The starting design is a nanobody (VHH) of 115 residues, directed at a DUF86 domain-containing protein from Sphingobacteriaceae.

Target: MRNDTLNDKTRLLHILEAISEIESYIITVDHSTFLDSSLVRNATLMQIQVIGEAVSHLSESLKSQSPEAEWRQIRSTRNIIAHQYFGIDFEIVWDIASVKLPIFKNQVQHILATSFNEPF

Starting design: QVQLVESGGGLVQAGGSLRLSCAASGFTSSINIRYWYRQAPGKEREWVAAIYTGNGRTEYADSVKGRFTISRDNAKNTVYLQMNSLKPEDTAVYYCYVLDWGKYWGQGTQVTVSA

Computed backbone of the complex, before any changes:
């Protein structure tokens, strides 16, 4: 049986796992090293898309509880970072990985702690 | 609407100092990555410094390390570039650049360092 509350919790946990993967990829690099590493930047891009897909399936009830989170932008990351015939804008990928996702991680952890009684 | 306004440029003798400012407005959050770039005549635009306004982390190009300091005032949504020990090769138009879901450039401010 699918329950929106149970499904939302599982998706939030998957989001945290994907963020943890990104953190492991970029913990030792700066912006210029990130742009120069095809492996790191493409691995980061893949996890950002995993996060966006998970966000697209979260209930509106959940999202309304934390309206300060950038749900729309995170869901739509492919459209934000893609240039049609010029490929992926990895500067924007760096912004998402190094600034946006750390903030979002804290927001997801807060939701898990308050709405689902999950410790940090 | 996003706006970036640089100020503080001017003419200064070698060895002197200037402080540039970049006031930002129109962003949904003051937490982003702010950069200074510069472009000398006939050269490509080059990165100078960056600050992560959320935690204060800074990064510098090797050519300016120890001479330039980037800083922030989040209450004013403004970043600064303190430029000390200026050299003639620092002569350029200095641009504020913000990376926040998109890429945003200021119009630039001229810095001229005379010998």
């Amino acid at each position: 049986m699918r329950n929106d509350t149970l499904n939302d919790k599982t998706r939030l946990l998957h989001i945290l796992e994907a963020i943890s993967e990104i953190e492991s990829y970029i913990i030792t690099v700066d912006h210029s090293t990130f742009l120069d590493s095809s492996l790191v930047r493409n691995a980061t891009l893949m996890q950002i898309q995993v996060i966006g897909e998970a966000v697209s399936h979260l209930s509106e009830s959940l999202k309304s509880q934390s309206p300060e989170a950038e749900w729309r932008q995170i869901r739509s990351t492919r459209n934000i970072i893609a240039h049609q015939y010029f490929g992926i804008d990895f500067e924007i990928v760096w912004d998402i990985a190094s600034v946006k996702l750390p903030i979002f991680k804290n927001q997801v952890q807060h939701i898990l702690a308050t709405s689902f009684n999950e410790p940090f | 609407q996003v706006q970036l306004v640089e100020s503080g440029g001017g003419l200064v003798q070698a060895g002197g100092s200037l402080r540039l400012s970049c006031a930002a407005s129109g962003f949904t959050s003051s937490i982003n990555i702010r950069y200074w770039y510069r472009q000398a005549p006939g050269k490509e635009r080059e990165w100078v410094a960056a600050i992560y306004t959320g935690n204060g982390r800074t990064e510098y190009a090797d050519s300016v390390k120890g001479r330039f300091t980037i800083s922030r005032d989040n209450a004013k949504n403004t970043v600064y570039l303190q430029m000390n020990s200026l050299k003639p090769e620092d002569t350029a138009v200095y641009y504020c650049y913000v990376l926040d879901w998109g890429k945003y450039w200021g119009q630039g401010t001229q810095v001229t360092v005379s010998a």

All structures and outcomes here are computed predictions, not measurements. Numbering runs sequentially along each chain, without an antibody scheme.

The binder sits on a mostly helical surface, making most of its contacts through CDR3. There W101 lies among target E70, Q73, I74, I80, I96 and K100, while Y97, L99 and K103 gather around target E91. In CDR1, I33 meets target V99 and Y35 meets target H31, and Y52 in CDR2 rests on target W94 and V99.

## Mutant 1: Y52->F, D100->Q, K103->Q

Binder Y52 hydrogen-bonds to target W94. Binder D100 and K103 form salt bridges with target K100 and D89 respectively, though D100 also sits near the like-charged target D95. If these edits are introduced, predicted binding weakens sharply. No reliable pose emerges. Losing both salt bridges may be responsible, but the edits cannot be separated.

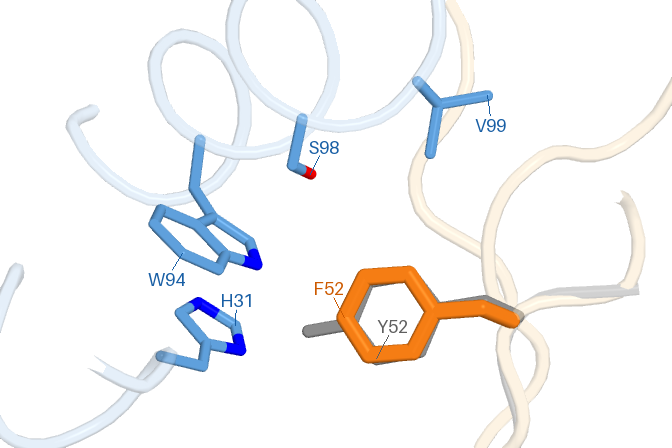
Y52->F laid onto the earlier pose near target W94 and V99, with the old side chain gray, the new one orange and target residues blue. These views use one predicted model apiece and draw its polar contacts as dashes; the text follows the consensus of the predictions, so the two can differ.

## Mutant 2: L99->H

Binder L99 packs against target E91, I92 and D95. The L99->H variant's predicted affinity is much lower than that of the running best, and its placement is uncertain. Leucine probably covers the nonpolar parts of these side chains in a way that a flat, polar ring cannot.

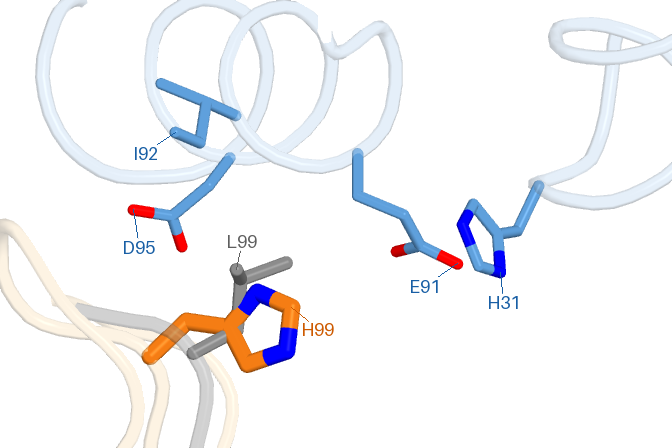
L99->H beside target E91, I92 and D95.

## Mutant 3: E59->W

Binder E59, in CDR2, only grazes target D30 and H31. With E59->W applied, modelled binding is greatly reduced. There is no dependable pose, and such faint original contacts do not explain the loss. The indole may lack room near target H31, where binder Y35 already sits.

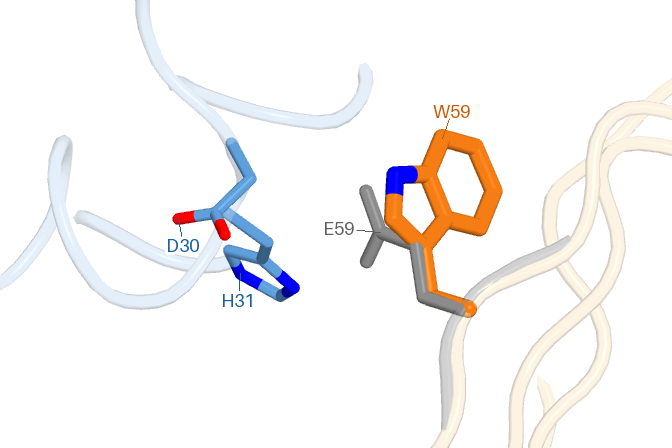
E59->W laid onto the earlier pose near target D30 and H31.

## Mutant 4: Y35->G

Binder Y35 packs against target H31 and hydrogen-bonds to it. According to the structural model, Y35->G increases binding, and this mutant becomes the running best.

Glycine makes no lasting contact, but other binder residues move in. Framework W47 packs on target H31, framework Y37 hydrogen-bonds to target E91, and I33 reaches target D95. Meanwhile, binder Y97 loses its hydrogen bond to target E91, and W101 leaves target I80. The tyrosine's bulk may have been holding the framework away from the target, at a cost that outweighed its own contacts.

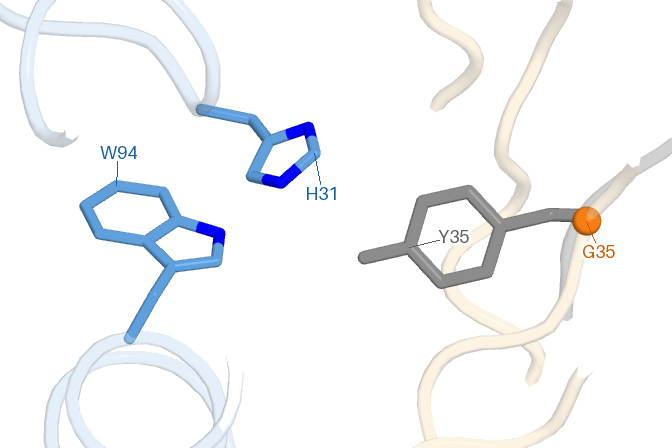
Y35->G beside target H31 and W94.

## Mutant 5: R57->Y, Y97->T, L99->E

Binder R57 brushes target V29 and D30, Y97 brushes target H31 and E91, and L99 packs on target E91 and D95. The sequence containing these edits is predicted to bind far more loosely, with no settled pose. A glutamate between two target acids would be expected to repel them, although the other edits may contribute.

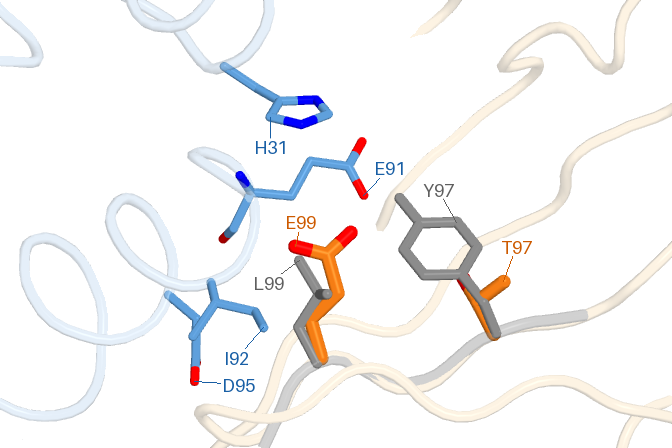
L99->E and Y97->T laid onto the earlier pose near target H31, E91 and D95.

## Mutant 6: E59->W

With G35 in place, binder E59 packs on target H31 and hydrogen-bonds to its backbone, close to the like-charged target D30. If E59->W is introduced now, predicted binding stays about the same, and the running best stands.

W59 packs on target H31, and binder Y97 regains its hydrogen bond to target E91. Binder Y52 loses its bond to target W94, and W101 its backbone bond to target D95. The same edit was very costly alongside Y35, which suggests that removing the tyrosine makes room for it.

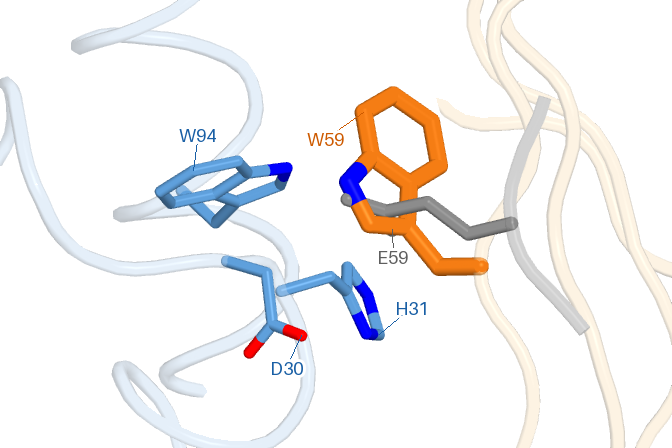
E59->W beside target D30, H31 and W94.

## Mutant 7: Y52->F

Binder Y52 packs on target W94 and V99 and hydrogen-bonds to W94. The Y52->F variant's computed affinity is about the same as that of the running best, so the edit is not kept. F52 retains the packing and adds target S98, while binder R57 gains a hydrogen bond to the backbone of target V29. The hydroxyl appears dispensable in this background.

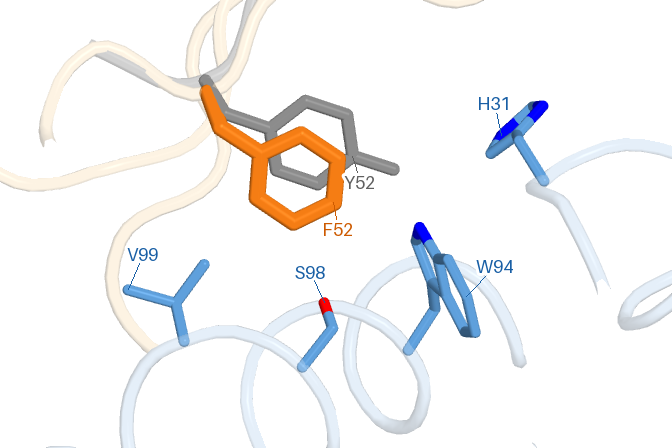
Y52->F beside target W94, S98 and V99.

## Mutant 8: L99->A

Binder L99 lies against target E91 and D95. With L99->A applied, predicted binding is greatly reduced, and the binder finds no convincing position. Alanine is nonpolar but probably too short to reach the surface that leucine covers.

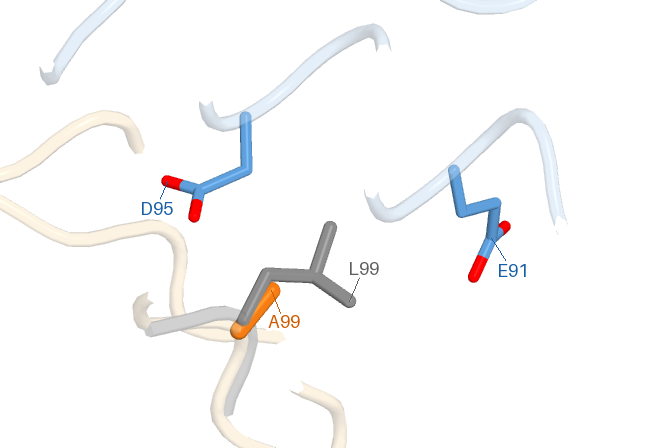
L99->A laid onto the earlier pose near target E91 and D95.

## Mutant 9: L99->F

The same binder leucine, packed on target E91 and D95, now becomes aromatic. According to the structural model, L99->F decreases binding steeply. The pose is again uncertain. Since both smaller and larger nonpolar side chains fare poorly, the site seems to select for shape.

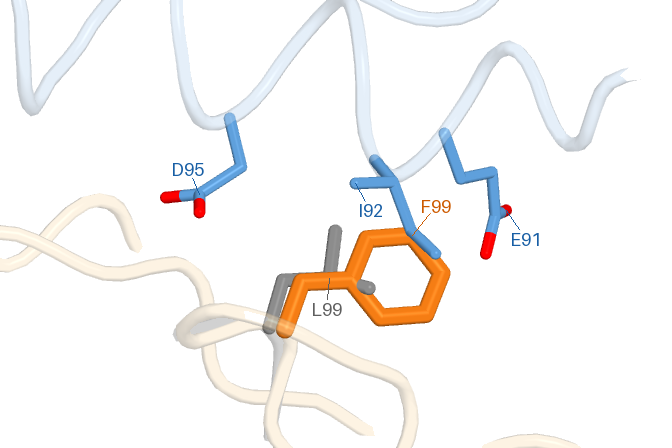
L99->F laid onto the earlier pose near target E91, I92 and D95.

## Mutant 10: Y97->N, L99->R, W101->T

Binder Y97 lightly touches target H31 and E91, and L99 packs on target E91 and D95. Binder W101 contacts target E70, Q73, I74, I96 and K100, with hydrogen bonds to E70 and, through its backbone, D95. The sequence containing these edits is expected to bind far more loosely. No trustworthy pose results. Threonine could hardly cover the indole's broad footprint, but losing L99 might be enough on its own.

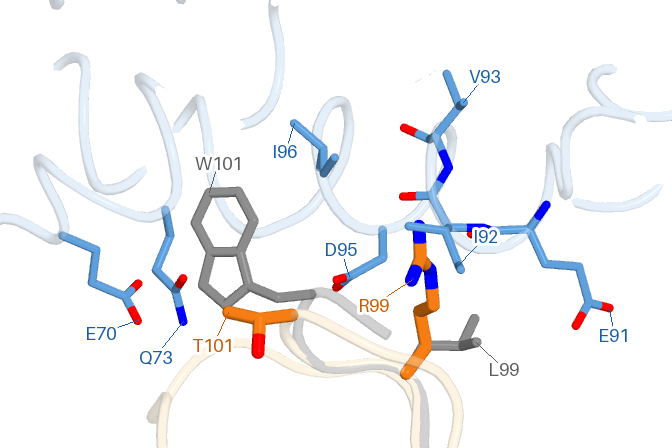
W101->T and L99->R laid onto the earlier pose near target E70, Q73, E91, D95 and I96.

## Mutant 11: R57->Y

Binder R57, in CDR2, makes only glancing contact with target V29 and D30. If R57->Y is introduced, predicted binding weakens greatly. Y57 just reaches target D30, and binder Y52 loses its hydrogen bond to target W94. These changes hardly explain the drop, since mutants 6 and 7 lose that bond harmlessly. Arginine may help through longer-range attraction to target D30.

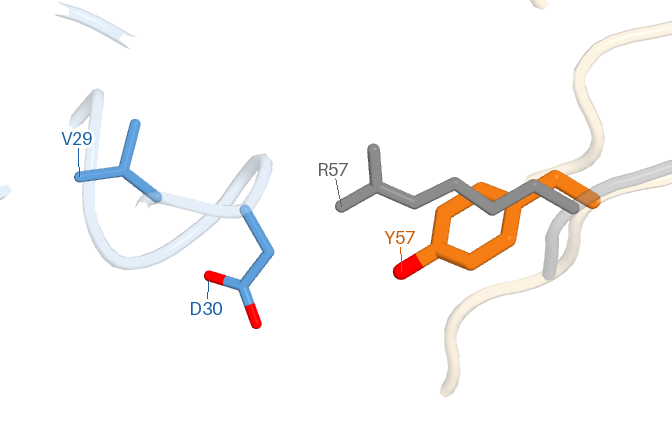
R57->Y beside target V29 and D30.

## Mutant 12: L99->M

Binder L99, against target E91 and D95, is exchanged for a side chain of similar size. The L99->M variant's predicted affinity is far below that of the running best, and no clear pose forms. Methionine is flexible and unbranched, so leucine's compact, branched shape may be what fits here.

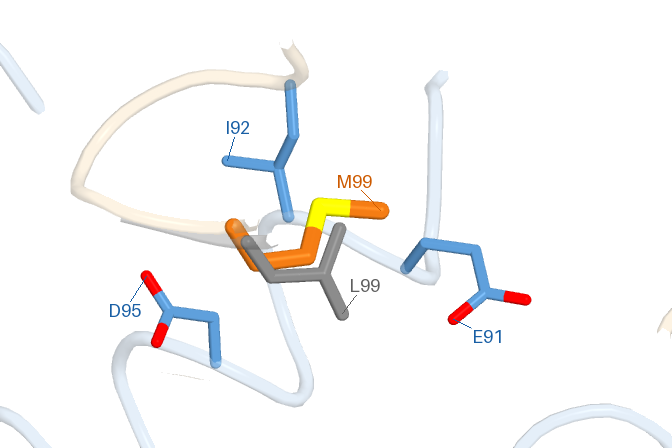
L99->M beside target E91, I92 and D95.

## Mutant 13: I31->F, R57->L, G102->Q

All three binder residues are peripheral: I31 skims target V99, K100 and I103, R57 skims target V29 and D30, and G102 skims target I92. With these edits applied, modelled binding is reduced.

Binder F31 packs on target I103 and makes a backbone hydrogen bond with target K100. Binder L57 has no stable contact, and Q102 still only grazes target I92. Losing the arginine is a plausible cause given mutant 11, though it is not isolated here.

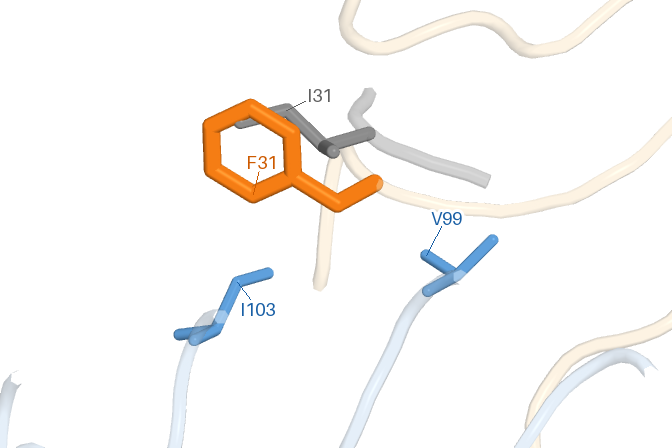
I31->F beside target V99 and I103.

## Mutant 14: R57->K, E59->Y, L99->F

Binder R57 lies at the edge of target V29 and D30, E59 packs on target H31 and bonds to its backbone, and L99 covers target E91 and D95. According to the structural model, these edits decrease binding severely, leaving no reliable pose. L99->F does that alone, so little can be learned about the other two.

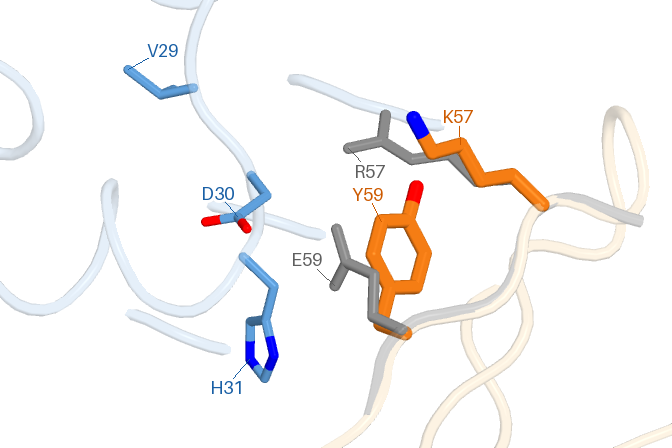
E59->Y and R57->K laid onto the earlier pose near target V29, D30 and H31.

## Mutant 15: N32->Y, R57->Y, Y97->Q

Binder N32 is in slight contact with target V99 and K100, R57 with target V29 and D30, and Y97 with target H31 and E91. The sequence containing these edits is predicted to bind much more loosely. Its placement is unresolved. R57->Y is very costly by itself and could account for the result.

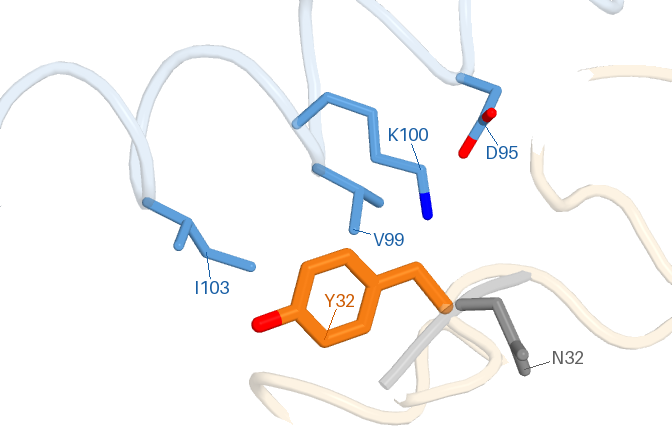
N32->Y laid onto the earlier pose near target V99, K100 and I103.

## Mutant 16: I33->L, Y97->N, L99->Y

Binder I33 packs on target D95 and V99, Y97 grazes target H31 and E91, and L99 packs on target E91 and D95. If these edits are introduced, predicted binding weakens greatly.

Binder Y99 packs on target E91, I92 and D95, but L33 loses target V99 and N97 makes no consistent contact. Binder W101 gains target T77 while losing its backbone bond to target D95, and binder D100 approaches the like-charged target E70. The larger ring may displace CDR3, though any of the edits could share responsibility.

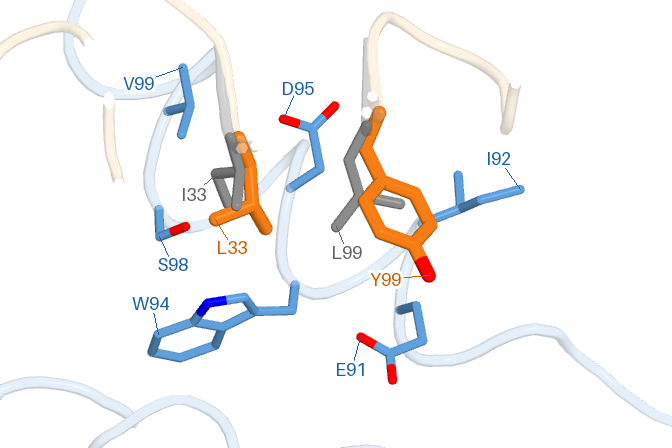
L99->Y and I33->L beside target E91, I92, D95 and V99.

## Mutant 17: I31->H, L99->F, G102->A

Binder I31 brushes target V99, K100 and I103, L99 rests on target E91 and D95, and G102 brushes target I92. This variant's computed affinity is much lower than that of the running best, with no dependable pose. L99->F again probably masks whatever its partners do.

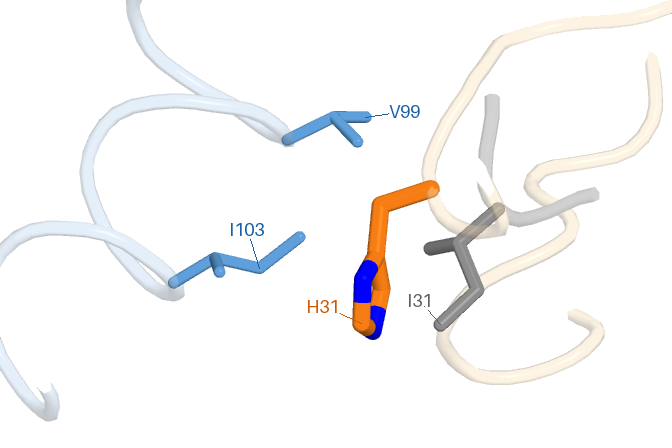
I31->H laid onto the earlier pose near target V99 and I103.

## Mutant 18: I31->F, N32->L, E59->W

Binder I31 and N32 both graze target V99 and K100, and I31 also reaches target I103. Binder E59 packs on target H31 and bonds to its backbone, near target D30. With these edits applied, predicted binding is enhanced, and all three are carried into the new running best.

Binder F31 only skims target V99, L32 skims target K100, and W59 packs on target H31. Binder Y97 packs on and hydrogen-bonds to target E91, while Y52 and W101 lose their bonds to target W94 and D95 respectively. Binder D100 now lies near target E70. Most of this also happens with E59->W alone, which is neutral in mutant 6, so the contacts do not explain the gain. The CDR1 edits may help seat their loop, alone or together with W59.

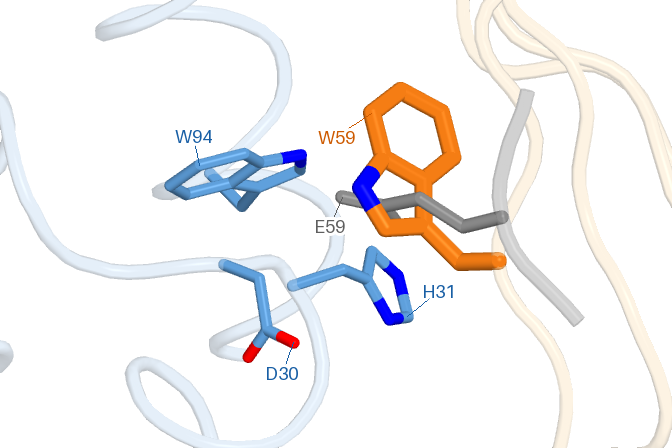
E59->W beside target D30, H31 and W94.

## Mutant 19: W101->Q

Binder W101 hydrogen-bonds to target E70 and packs on target E70, Q73, I74, T77, I96 and K100. According to the structural model, W101->Q decreases binding sharply. The binder adopts a different pose, in which Q101 makes a backbone hydrogen bond with target N79. Glutamine can hydrogen-bond but lacks a broad nonpolar face, which suggests that the indole anchors the original arrangement.

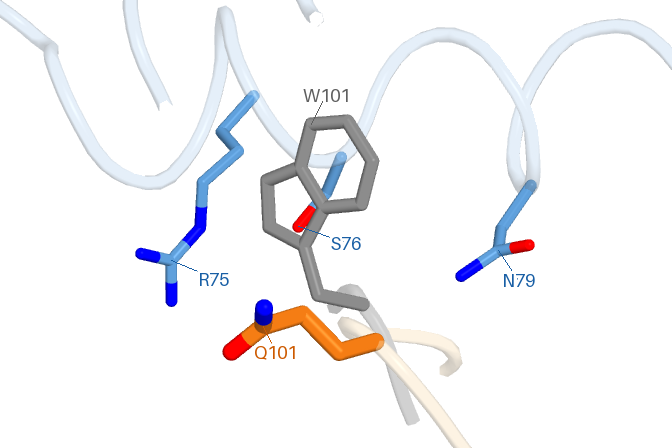
W101->Q near target R75, S76 and N79, with the old binder laid onto the new pose.

## The overall best and what the target favors

The best design is mutant 18, carrying I31->F, N32->L, Y35->G and E59->W. It is predicted to bind far better than the start, with moderate confidence in its interface.

Final design: QVQLVESGGGLVQAGGSLRLSCAASGFTSSFLIRGWYRQAPGKEREWVAAIYTGNGRTWYADSVKGRFTISRDNAKNTVYLQMNSLKPEDTAVYYCYVLDWGKYWGQGTQVTVSA

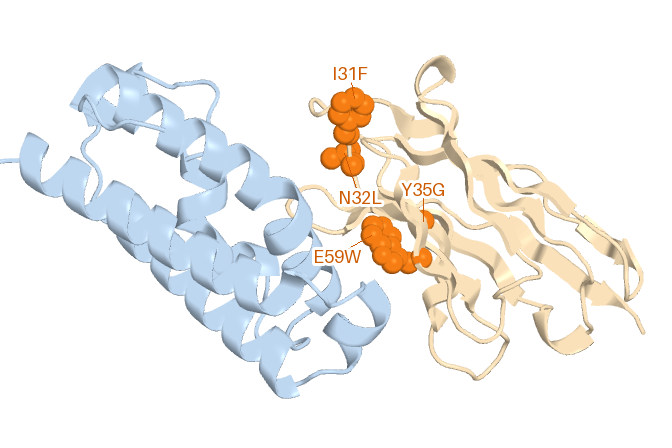
The final complex, with the target pale blue, the binder pale orange and side chains that differ from the start as orange spheres.

The predictions favor an interface carried by CDR3. Binder position 101 wants a large aromatic side chain, here tryptophan, against target I74, I96 and their neighbors, with a hydrogen bond to target E70. Position 99 wants leucine against target E91 and D95, as every replacement tried scores far worse. Target E91 also takes hydrogen bonds from binder Y37 and Y97. Binder K103 pairs with target D89 and E91, and binder D100 with target K100, although neither charge is tested alone.

Around target H31, the predictions favor glycine at binder position 35, with W47 and W59 supplying the packing. Binder I33 and an aromatic ring at 52, with or without a hydroxyl, cover target V99. F31 and L32 are supported only as a set with W59.

The modelled results argue against replacing binder L99, shrinking W101 or combining W59 with Y35. They also favor keeping binder R57, despite how little of the target it touches.